Editing an antibody Fv against an Enterobacterales DNA-binding protein

The target was a DNA-binding protein from Enterobacterales, or possibly one domain of it.

Target sequence: MSKSVGIRTELLAQMAGVSEAELVHALKTTGEILGIKIPSPLPQKYNARTRNFDFLEGKAFADKVAAVQAATTRKK

Starting antibody Fv, with heavy and light variable domains: VH: EVQLVESGGGLVQPGGSLRLSCAASGFTDTDYYDSWVRQAPGKGLEWVASIIPRYGLTDYADSVKGRFTISADTSKNTAYLQMNSLRAEDTAVYYCARLVLTENPEELWGQGTLVTVSS VL: DIQMTQSPSSLSASVGDRVTITCRASQDIDDYLAWYQQKPGKAPKLLIYSASSLQSGVPSRFSGSGSGTDFTLTISSLQPEDFATYYCQQLYDMPTTFGQGTKVEIK

Predicted complex (target, then binder):
């Protein structure tokens, strides 16, 4: 088990180098950015007011997205 | 052998400024979540600010927003807290804390540095 | 902001007693809760993370439980070195707020 911190959708989008609107759209449709699965939101019980993600899962996601972006840019 | 060392505390008049430093040593190349946490004399712990240096992501307690700025210099493995417009209620020991984000995460705290805001 | 309310504010107990400290969050924080021990003049020390995970090097008499809004730190057999103030902290959402603290005194 790892200690982590919760982050909001805006921060996750910034980490992944996409707009918040783009991330939210992907969450509602494919569940992916550039073929990389977006982490599931943290469990929310009744009356949750925010959408939060685990930082460590967010980092793993963001790193994978960045790797795909770098590979695509080099091919161009 | 890994350490966090705070410095920059002291006595300052209300309205003054101080810059706190949190120098990290003995750490390897990893991602960090760095925080400043303060404790007023005889009181509890209060989170002040955090930074995720890799992403430049910062957040602040409402009580310090607009007056304090957290930053990091990754080449020096050092985090900073610039404190402006200081008030008597900012008097506290200021700790820095680092969460090392690896498979075996570690949380480290410095010894604290005292900031006294008094006329 | 998520408020963390600890109880009791202080307690006195004898060596060997089972001690229970509670922390209540103002909203669901899942298991994103840490417990800290602080002795006078010292920095806080992490005891429990993710509500129930014991930090390396922390004695097994310390345990944490709970999820959602209600959390408990238990010391199964209080030792003289456990005289300290204990804090919970939520890490579910920024600002990552602390409880007010619980002072444990040895009778």

The site on the target included the N-terminal residues M1 to S4, a strand from V5 to R8, strand residues N52 and D54, and a loop around L42 and P43. Helices contributed L11, Q14, M15, F55, L56, K59 and D63. Numbering is sequential along each chain and follows no antibody scheme.

All structures and outcomes were computed, and none was confirmed by experiment. Each candidate was compared with the parent sequence, meaning the best design up to that point.

The first candidate was heavy Y33L + heavy T102S + light D28E. Heavy Y33 had rested on target V5, heavy T102 had grazed target S2, and light D28 had lain against target K45. The result was a predicted gain, and this became the parent sequence. Heavy L33 only brushed V5, heavy S102 grazed S2 and L56, and light E28 stayed against K45. These modest shifts did not explain the gain.

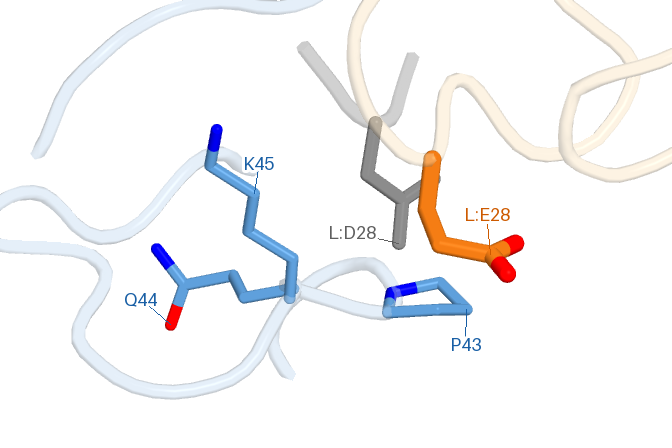
Light D28E near target P43, Q44 and K45, with the old side chain gray, the new one orange and target residues blue. Only one of the repeated predictions is pictured each time, with dashes for its possible hydrogen bonds; only those that persist from model to model count as bonds in the text.

Next came heavy S102K + light Y32D + light M94N. Light Y32 had nestled among target S4, V5, L42 and D54, hydrogen bonding to D54, while heavy S102 skimmed target S2 and L56 and light M94 skimmed target G6 and R8. A large predicted loss followed, with no reliable placement of the antibody. Removing the ring and putting a negative charge beside D54 was a plausible cause, though the other edits may have contributed.

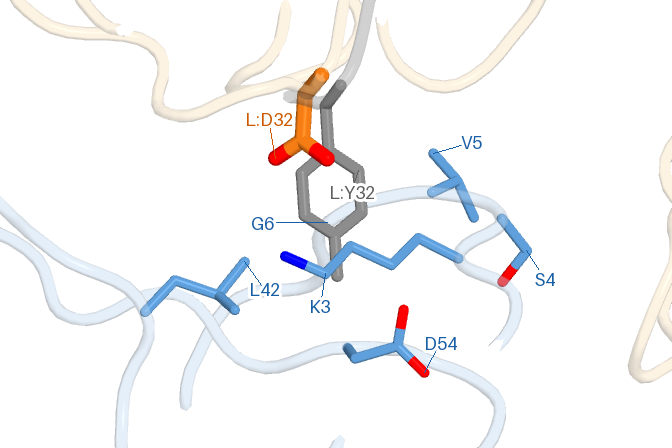
Light Y32D laid onto the earlier pose, near target S4, V5, L42 and D54.

In heavy L57M + light D30E + light D31S, the original residues had contacted target L11, target P43 and nothing consistently, in that order. The prediction was essentially unchanged. Heavy M57 still met L11 and light E30 still met P43, suggesting that similar side chains could serve at both spots.

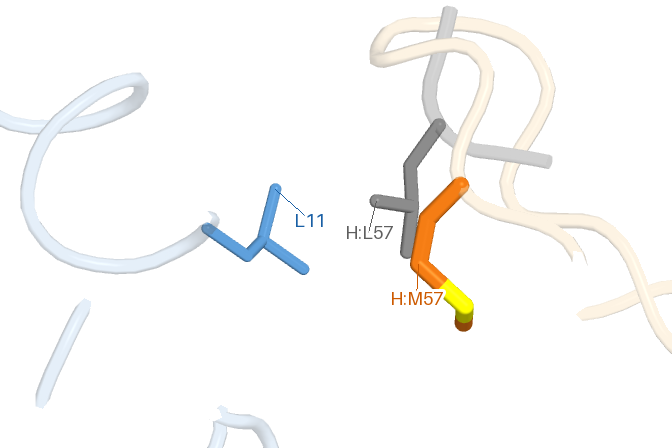
Heavy L57M beside target L11.

Light Y92F + light D93N altered neighbors in CDR-L3. Light Y92 had leaned on target L42 and N52 and hydrogen bonded to the P43 backbone, while light D93 had a salt bridge to target R8 and a hydrogen bond to N52. The candidate came out about level. Light F92 lost the P43 bond but kept its packing, and light N93 hydrogen bonded to R8 and N52, perhaps standing in for the charge pair.

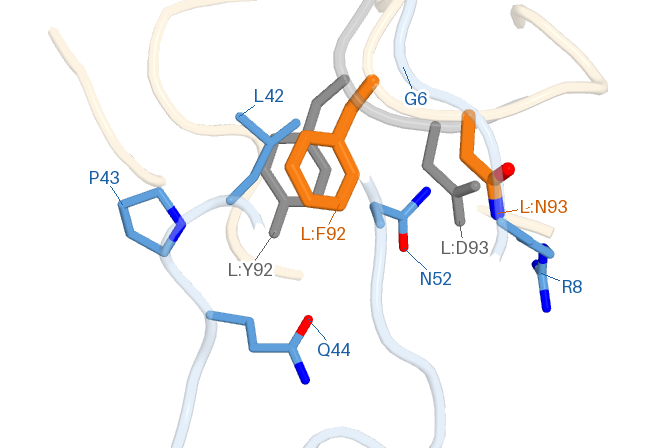
Light Y92F + light D93N near target R8, L42, P43 and N52.

Heavy L101M + light S50D replaced a leucine lying on target F55 and a serine just within reach of target K3. There was no clear predicted change. Heavy M101 kept F55 and also reached target S4 and L56, and light D50 settled against target M1 and K3. Added contact did not translate into a gain.

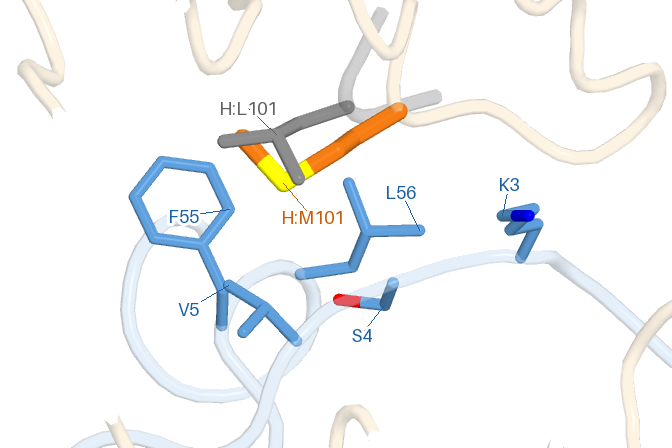
Heavy L101M among target S4, F55 and L56.

Light D93Q changed only the aspartate that paired with target R8 and hydrogen bonded to target N52. The prediction held steady. The glutamine kept a bond to N52 but gave up the salt bridge, so a negative charge appeared dispensable here.

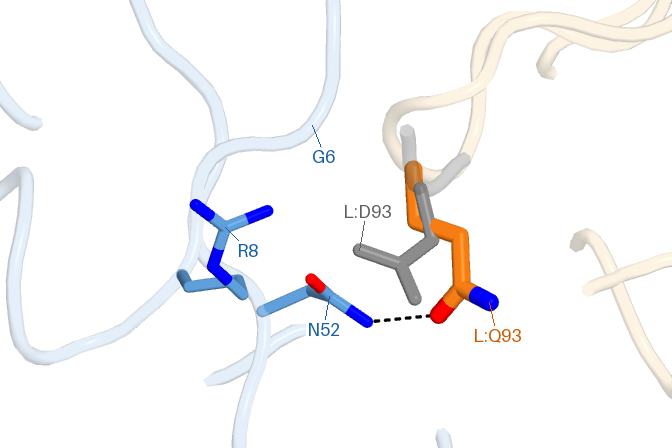
Light D93Q near target R8 and N52.

Heavy Y55I + light Y32F edited two tyrosines. Heavy Y55 had covered target M15 and F55, and light Y32 had supplied the hydrogen bond to target D54. This brought a predicted loss. Heavy I55 retained M15 but no longer reached F55, while light F32 kept its packing but had no hydroxyl for D54. Either missing interaction could have been responsible.

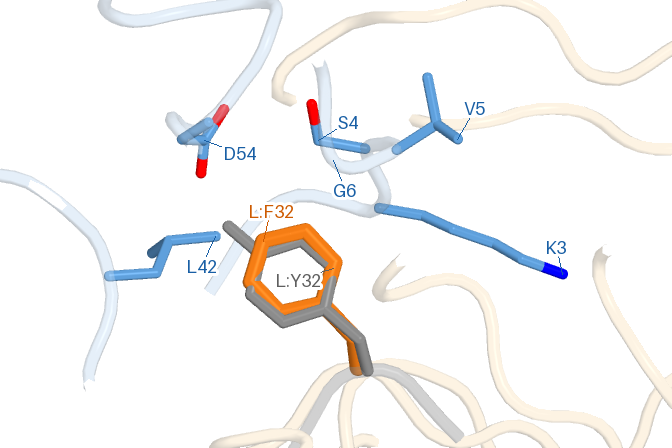
Light Y32F near target S4, V5, L42 and D54.

With heavy E103Y + light L91R, the outgoing glutamate had skirted target M1 and S2, and the leucine had touched target V5 while its backbone bonded to target G6. Neither a gain nor a loss was predicted. Heavy Y103 made a backbone hydrogen bond to S2. Light R91 lost V5 but preserved the G6 bond, which needs no particular side chain and may explain the tolerance.

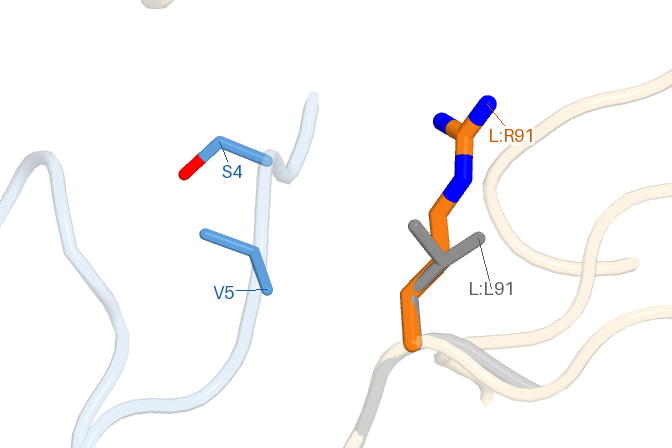
Light L91R beside target S4 and V5.

Another candidate combined heavy R54K + light Y92F + light T96M. Heavy R54 had no lasting contact in the parent sequence, light Y92 lay against target L42, P43 and N52, and light T96 grazed target V5. It roughly matched the parent sequence. Light M96 pressed against V5, but heavy K54 put a positive charge near target K59 and light F92 lacked the P43 bond. These effects may have canceled, or all been small.

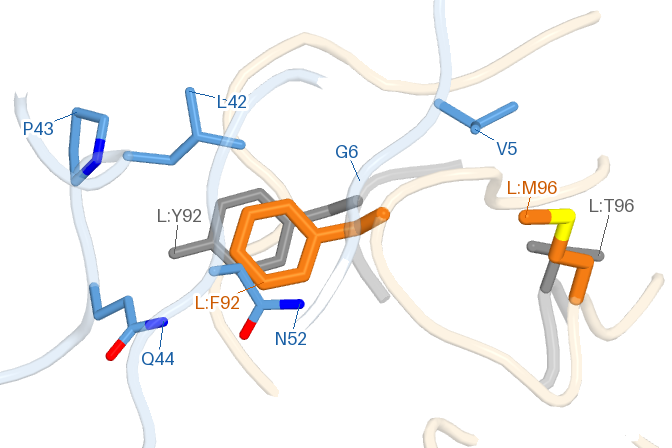
Light Y92F + light T96M near target V5, L42, P43 and N52.

Heavy L57R + light Y32D replaced the leucine on target L11 and the tyrosine bonded to target D54. The predicted loss was large, and the complex could not be modelled with confidence. Both edits put charges where hydrophobic packing had been. Light Y32D had now appeared in two such collapses, though never alone.

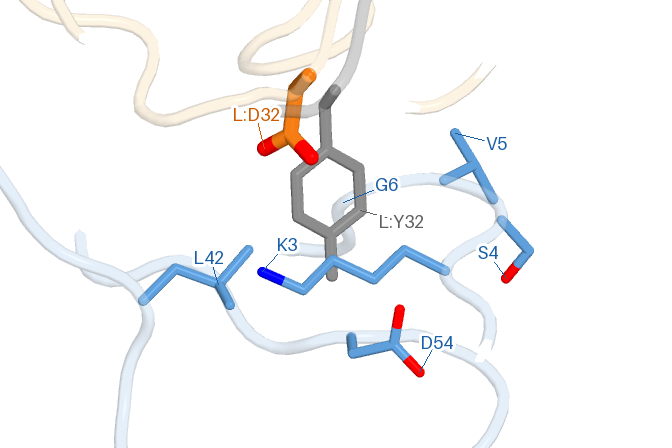
Light Y32D laid onto the earlier pose, with target V5, L42 and D54 nearby.

Heavy Y55S changed just the tyrosine spanning target M15 and F55. It produced a predicted loss. Serine kept the backbone hydrogen bond to target Q14 but reached neither hydrophobic side chain. Together with the isoleucine variant, this suggested that the ring's broad coverage of these helices mattered.

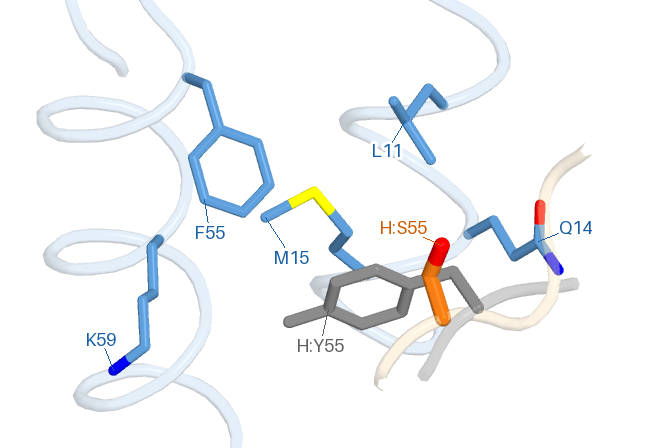
Heavy Y55S near target Q14, M15 and F55.

In heavy R54S + light T96L, the arginine had lacked a consistent partner and the threonine had only brushed target V5. A predicted gain made this the new parent sequence. Light L96 sat against V5, which light L91 no longer did, heavy S54 remained out of contact, and heavy S102 gained a backbone hydrogen bond with target K3. Hydrophobic contact at V5 may have helped, as may removing a positive charge near target K59. The earlier level candidate had also reached V5, but with that charge retained.

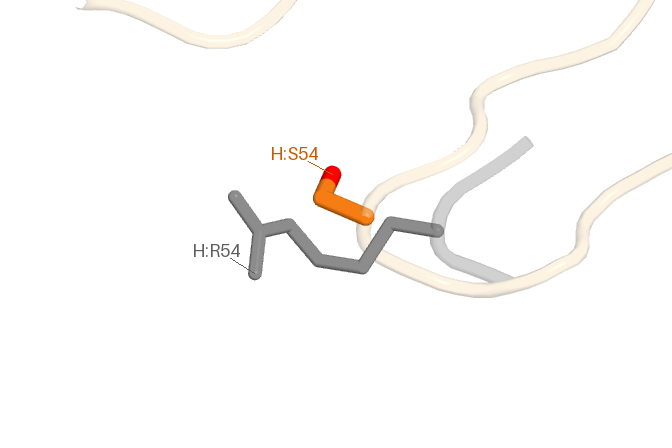
Heavy R54S, with no target residue close enough to be drawn.

Heavy Y55D + heavy L57Q + light Y32F came next. The heavy residues had together covered target L11, Q14, M15 and F55, and light Y32 had bonded to target D54. The outcome was a large predicted loss, leaving no trustworthy arrangement to inspect. Polar replacements probably suited the greasy helical patch poorly, and the missing light-chain hydroxyl may have compounded that.

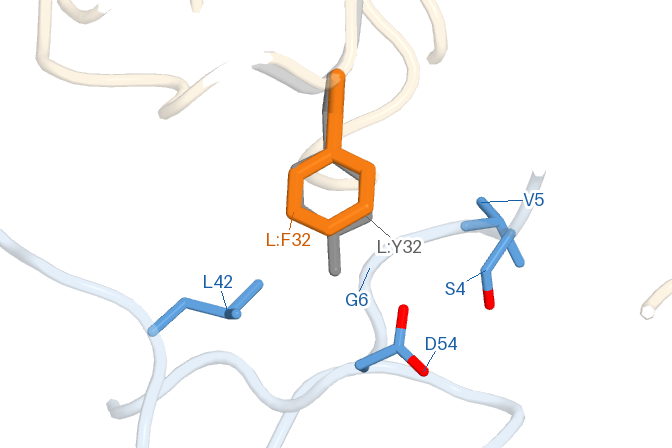
Light Y32F laid onto the earlier pose, near target S4, V5, L42 and D54.

Heavy E107Y + light Y49W + light Y92T changed the salt-bridge partner of target K3, a tyrosine against target M1 and K3, and the ring on target L42 and N52. This gave a predicted loss. Heavy Y107 disengaged, light W49 kept only K3, and light T92 kept only its backbone bond to N52. K3 found a new partner in light D31 but lost heavy L99 and S102. Either the disturbance around K3 or the missing ring could have accounted for the result.

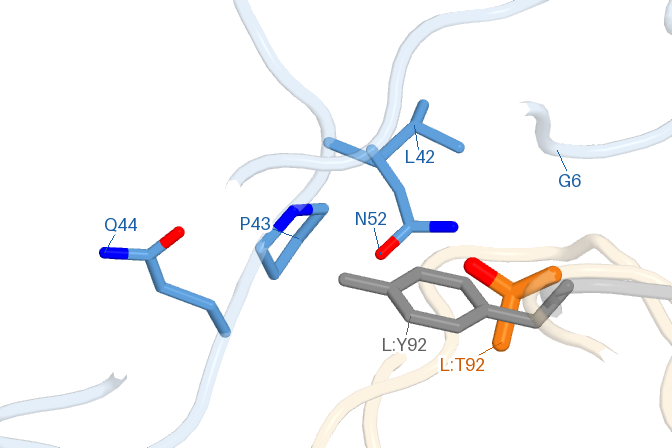
Light Y92T near target L42, P43 and N52.

Heavy L101Y replaced the leucine lying against target S4 and F55. The prediction was a loss. Tyrosine met target L56 instead, while heavy D31 lost F55 and the backbone bonds from heavy Y55 to target Q14 and heavy S102 to target K3 disappeared. The rigid ring apparently did not fit a space that had accepted flexible methionine.

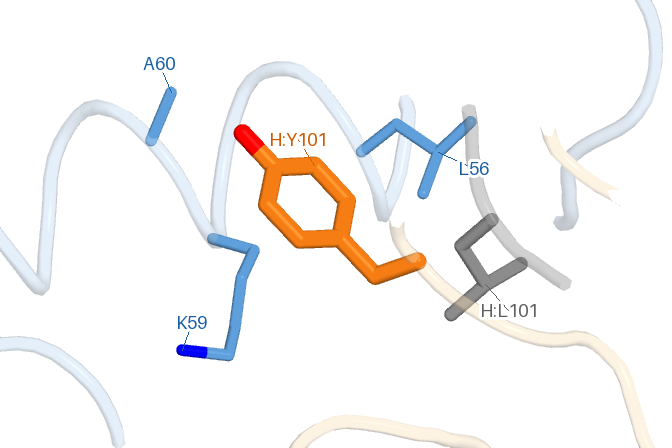
Heavy L101Y near target L56, K59 and A60, with the old binder laid onto the new pose.

Heavy D31Y + heavy S102W + heavy P105W introduced aromatic side chains. Heavy D31 had touched target F55 and formed a salt bridge with target K59, while heavy S102 and P105 had engaged target K3. The candidate showed a predicted loss. Heavy Y31 touched K59 without pairing charges, heavy W102 lost the backbone bond, and heavy W105 met K3 and S4. K3 also lost heavy L99 and E107, suggesting that the added bulk disrupted its surroundings.

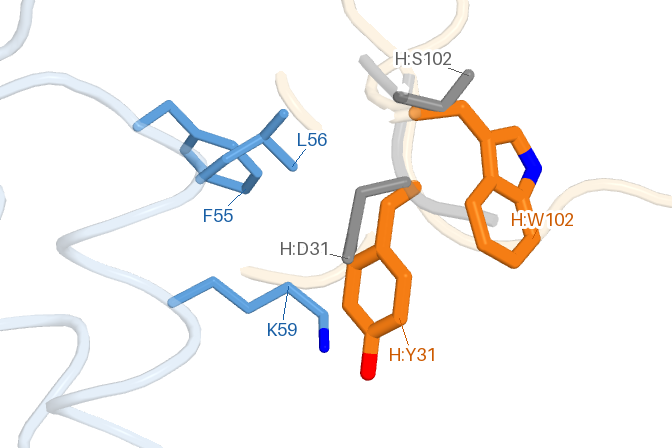
Heavy D31Y + heavy S102W near target F55, L56 and K59.

Light Y92F was then tested alone, at the tyrosine that lay on target L42 and N52 and bonded to the P43 backbone. It made no clear predicted difference. Phenylalanine kept L42 and N52 and added target Q44, so the hydroxyl seemed optional as long as the ring remained.

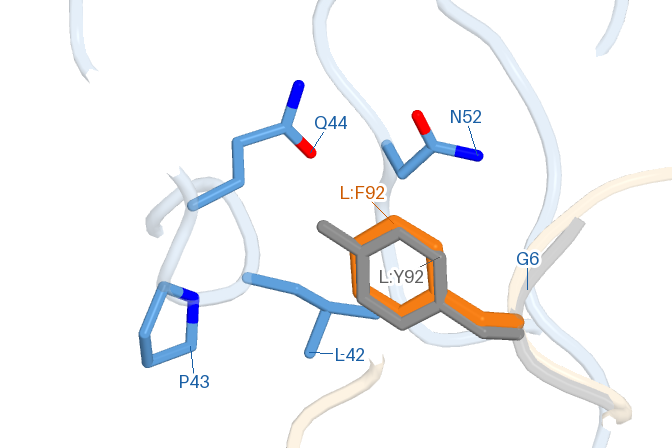
Light Y92F near target L42, P43, Q44 and N52.

Light P95K replaced a CDR-L3 proline with no persistent target contact. It delivered a predicted gain and was carried forward. The lysine only grazed target R8, but heavy Y55 gained contact with target K59 and a hydrogen bond to target D63, and heavy L33 took over from light L96 against target V5. The benefit was probably indirect, perhaps because replacing proline let the loop and the interface resettle.

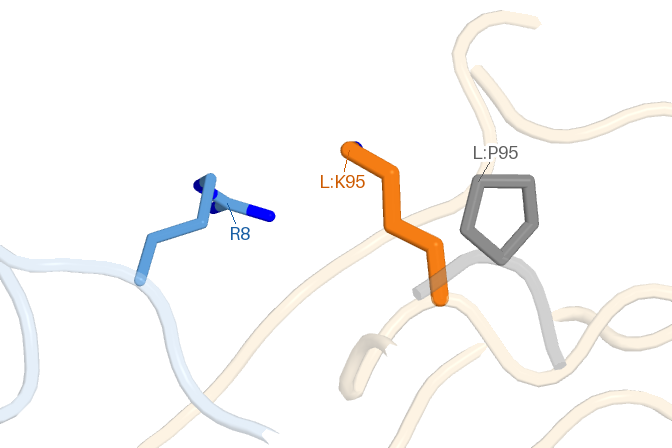
Light P95K near target R8.

That candidate was the best overall, with a confidently modelled interface and a large predicted gain over the start. It carried heavy Y33L + heavy R54S + heavy T102S + light D28E + light P95K + light T96L.

Final sequence: VH: EVQLVESGGGLVQPGGSLRLSCAASGFTDTDYLDSWVRQAPGKGLEWVASIIPSYGLTDYADSVKGRFTISADTSKNTAYLQMNSLRAEDTAVYYCARLVLSENPEELWGQGTLVTVSS VL: DIQMTQSPSSLSASVGDRVTITCRASQEIDDYLAWYQQKPGKAPKLLIYSASSLQSGVPSRFSGSGSGTDFTLTISSLQPEDFATYYCQQLYDMKLTFGQGTKVEIK

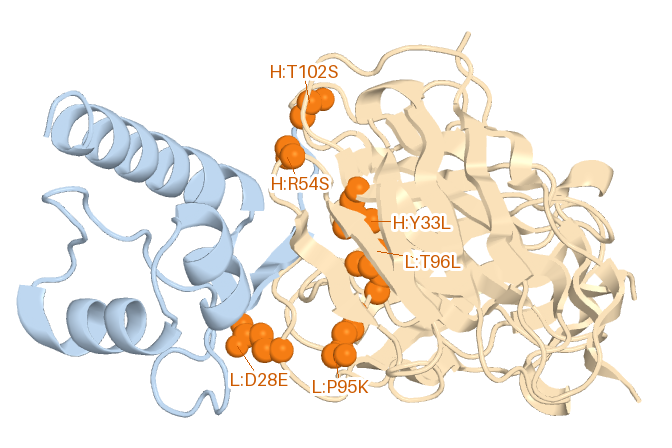
The whole final complex, with the target pale blue, the binder pale orange and side chains that differ from the start as orange spheres.

Against this target, the predictions favored hydrophobic coverage of its helices: tyrosine at heavy 55 over M15 and F55, leucine or methionine at heavy 57 against L11, and leucine or methionine at heavy 101 against F55. They also favored tyrosine at light 32, with its ring among target S4, V5 and L42 and its hydroxyl on D54, although that position was never edited alone. Either tyrosine or phenylalanine served at light 92, and light 93 accepted neutral polar residues.

The best design also paired heavy E107 with target K3 and heavy D31 with target K59, kept serine at heavy 54 and 102, and had lysine in place of proline at light 95. The predictions argued against a small residue at heavy 55 or tyrosine at heavy 101. More tentatively, since these edits came in groups, they disfavored charges on the hydrophobic patches, an acid beside target D54, and bulky rings crowding target K3.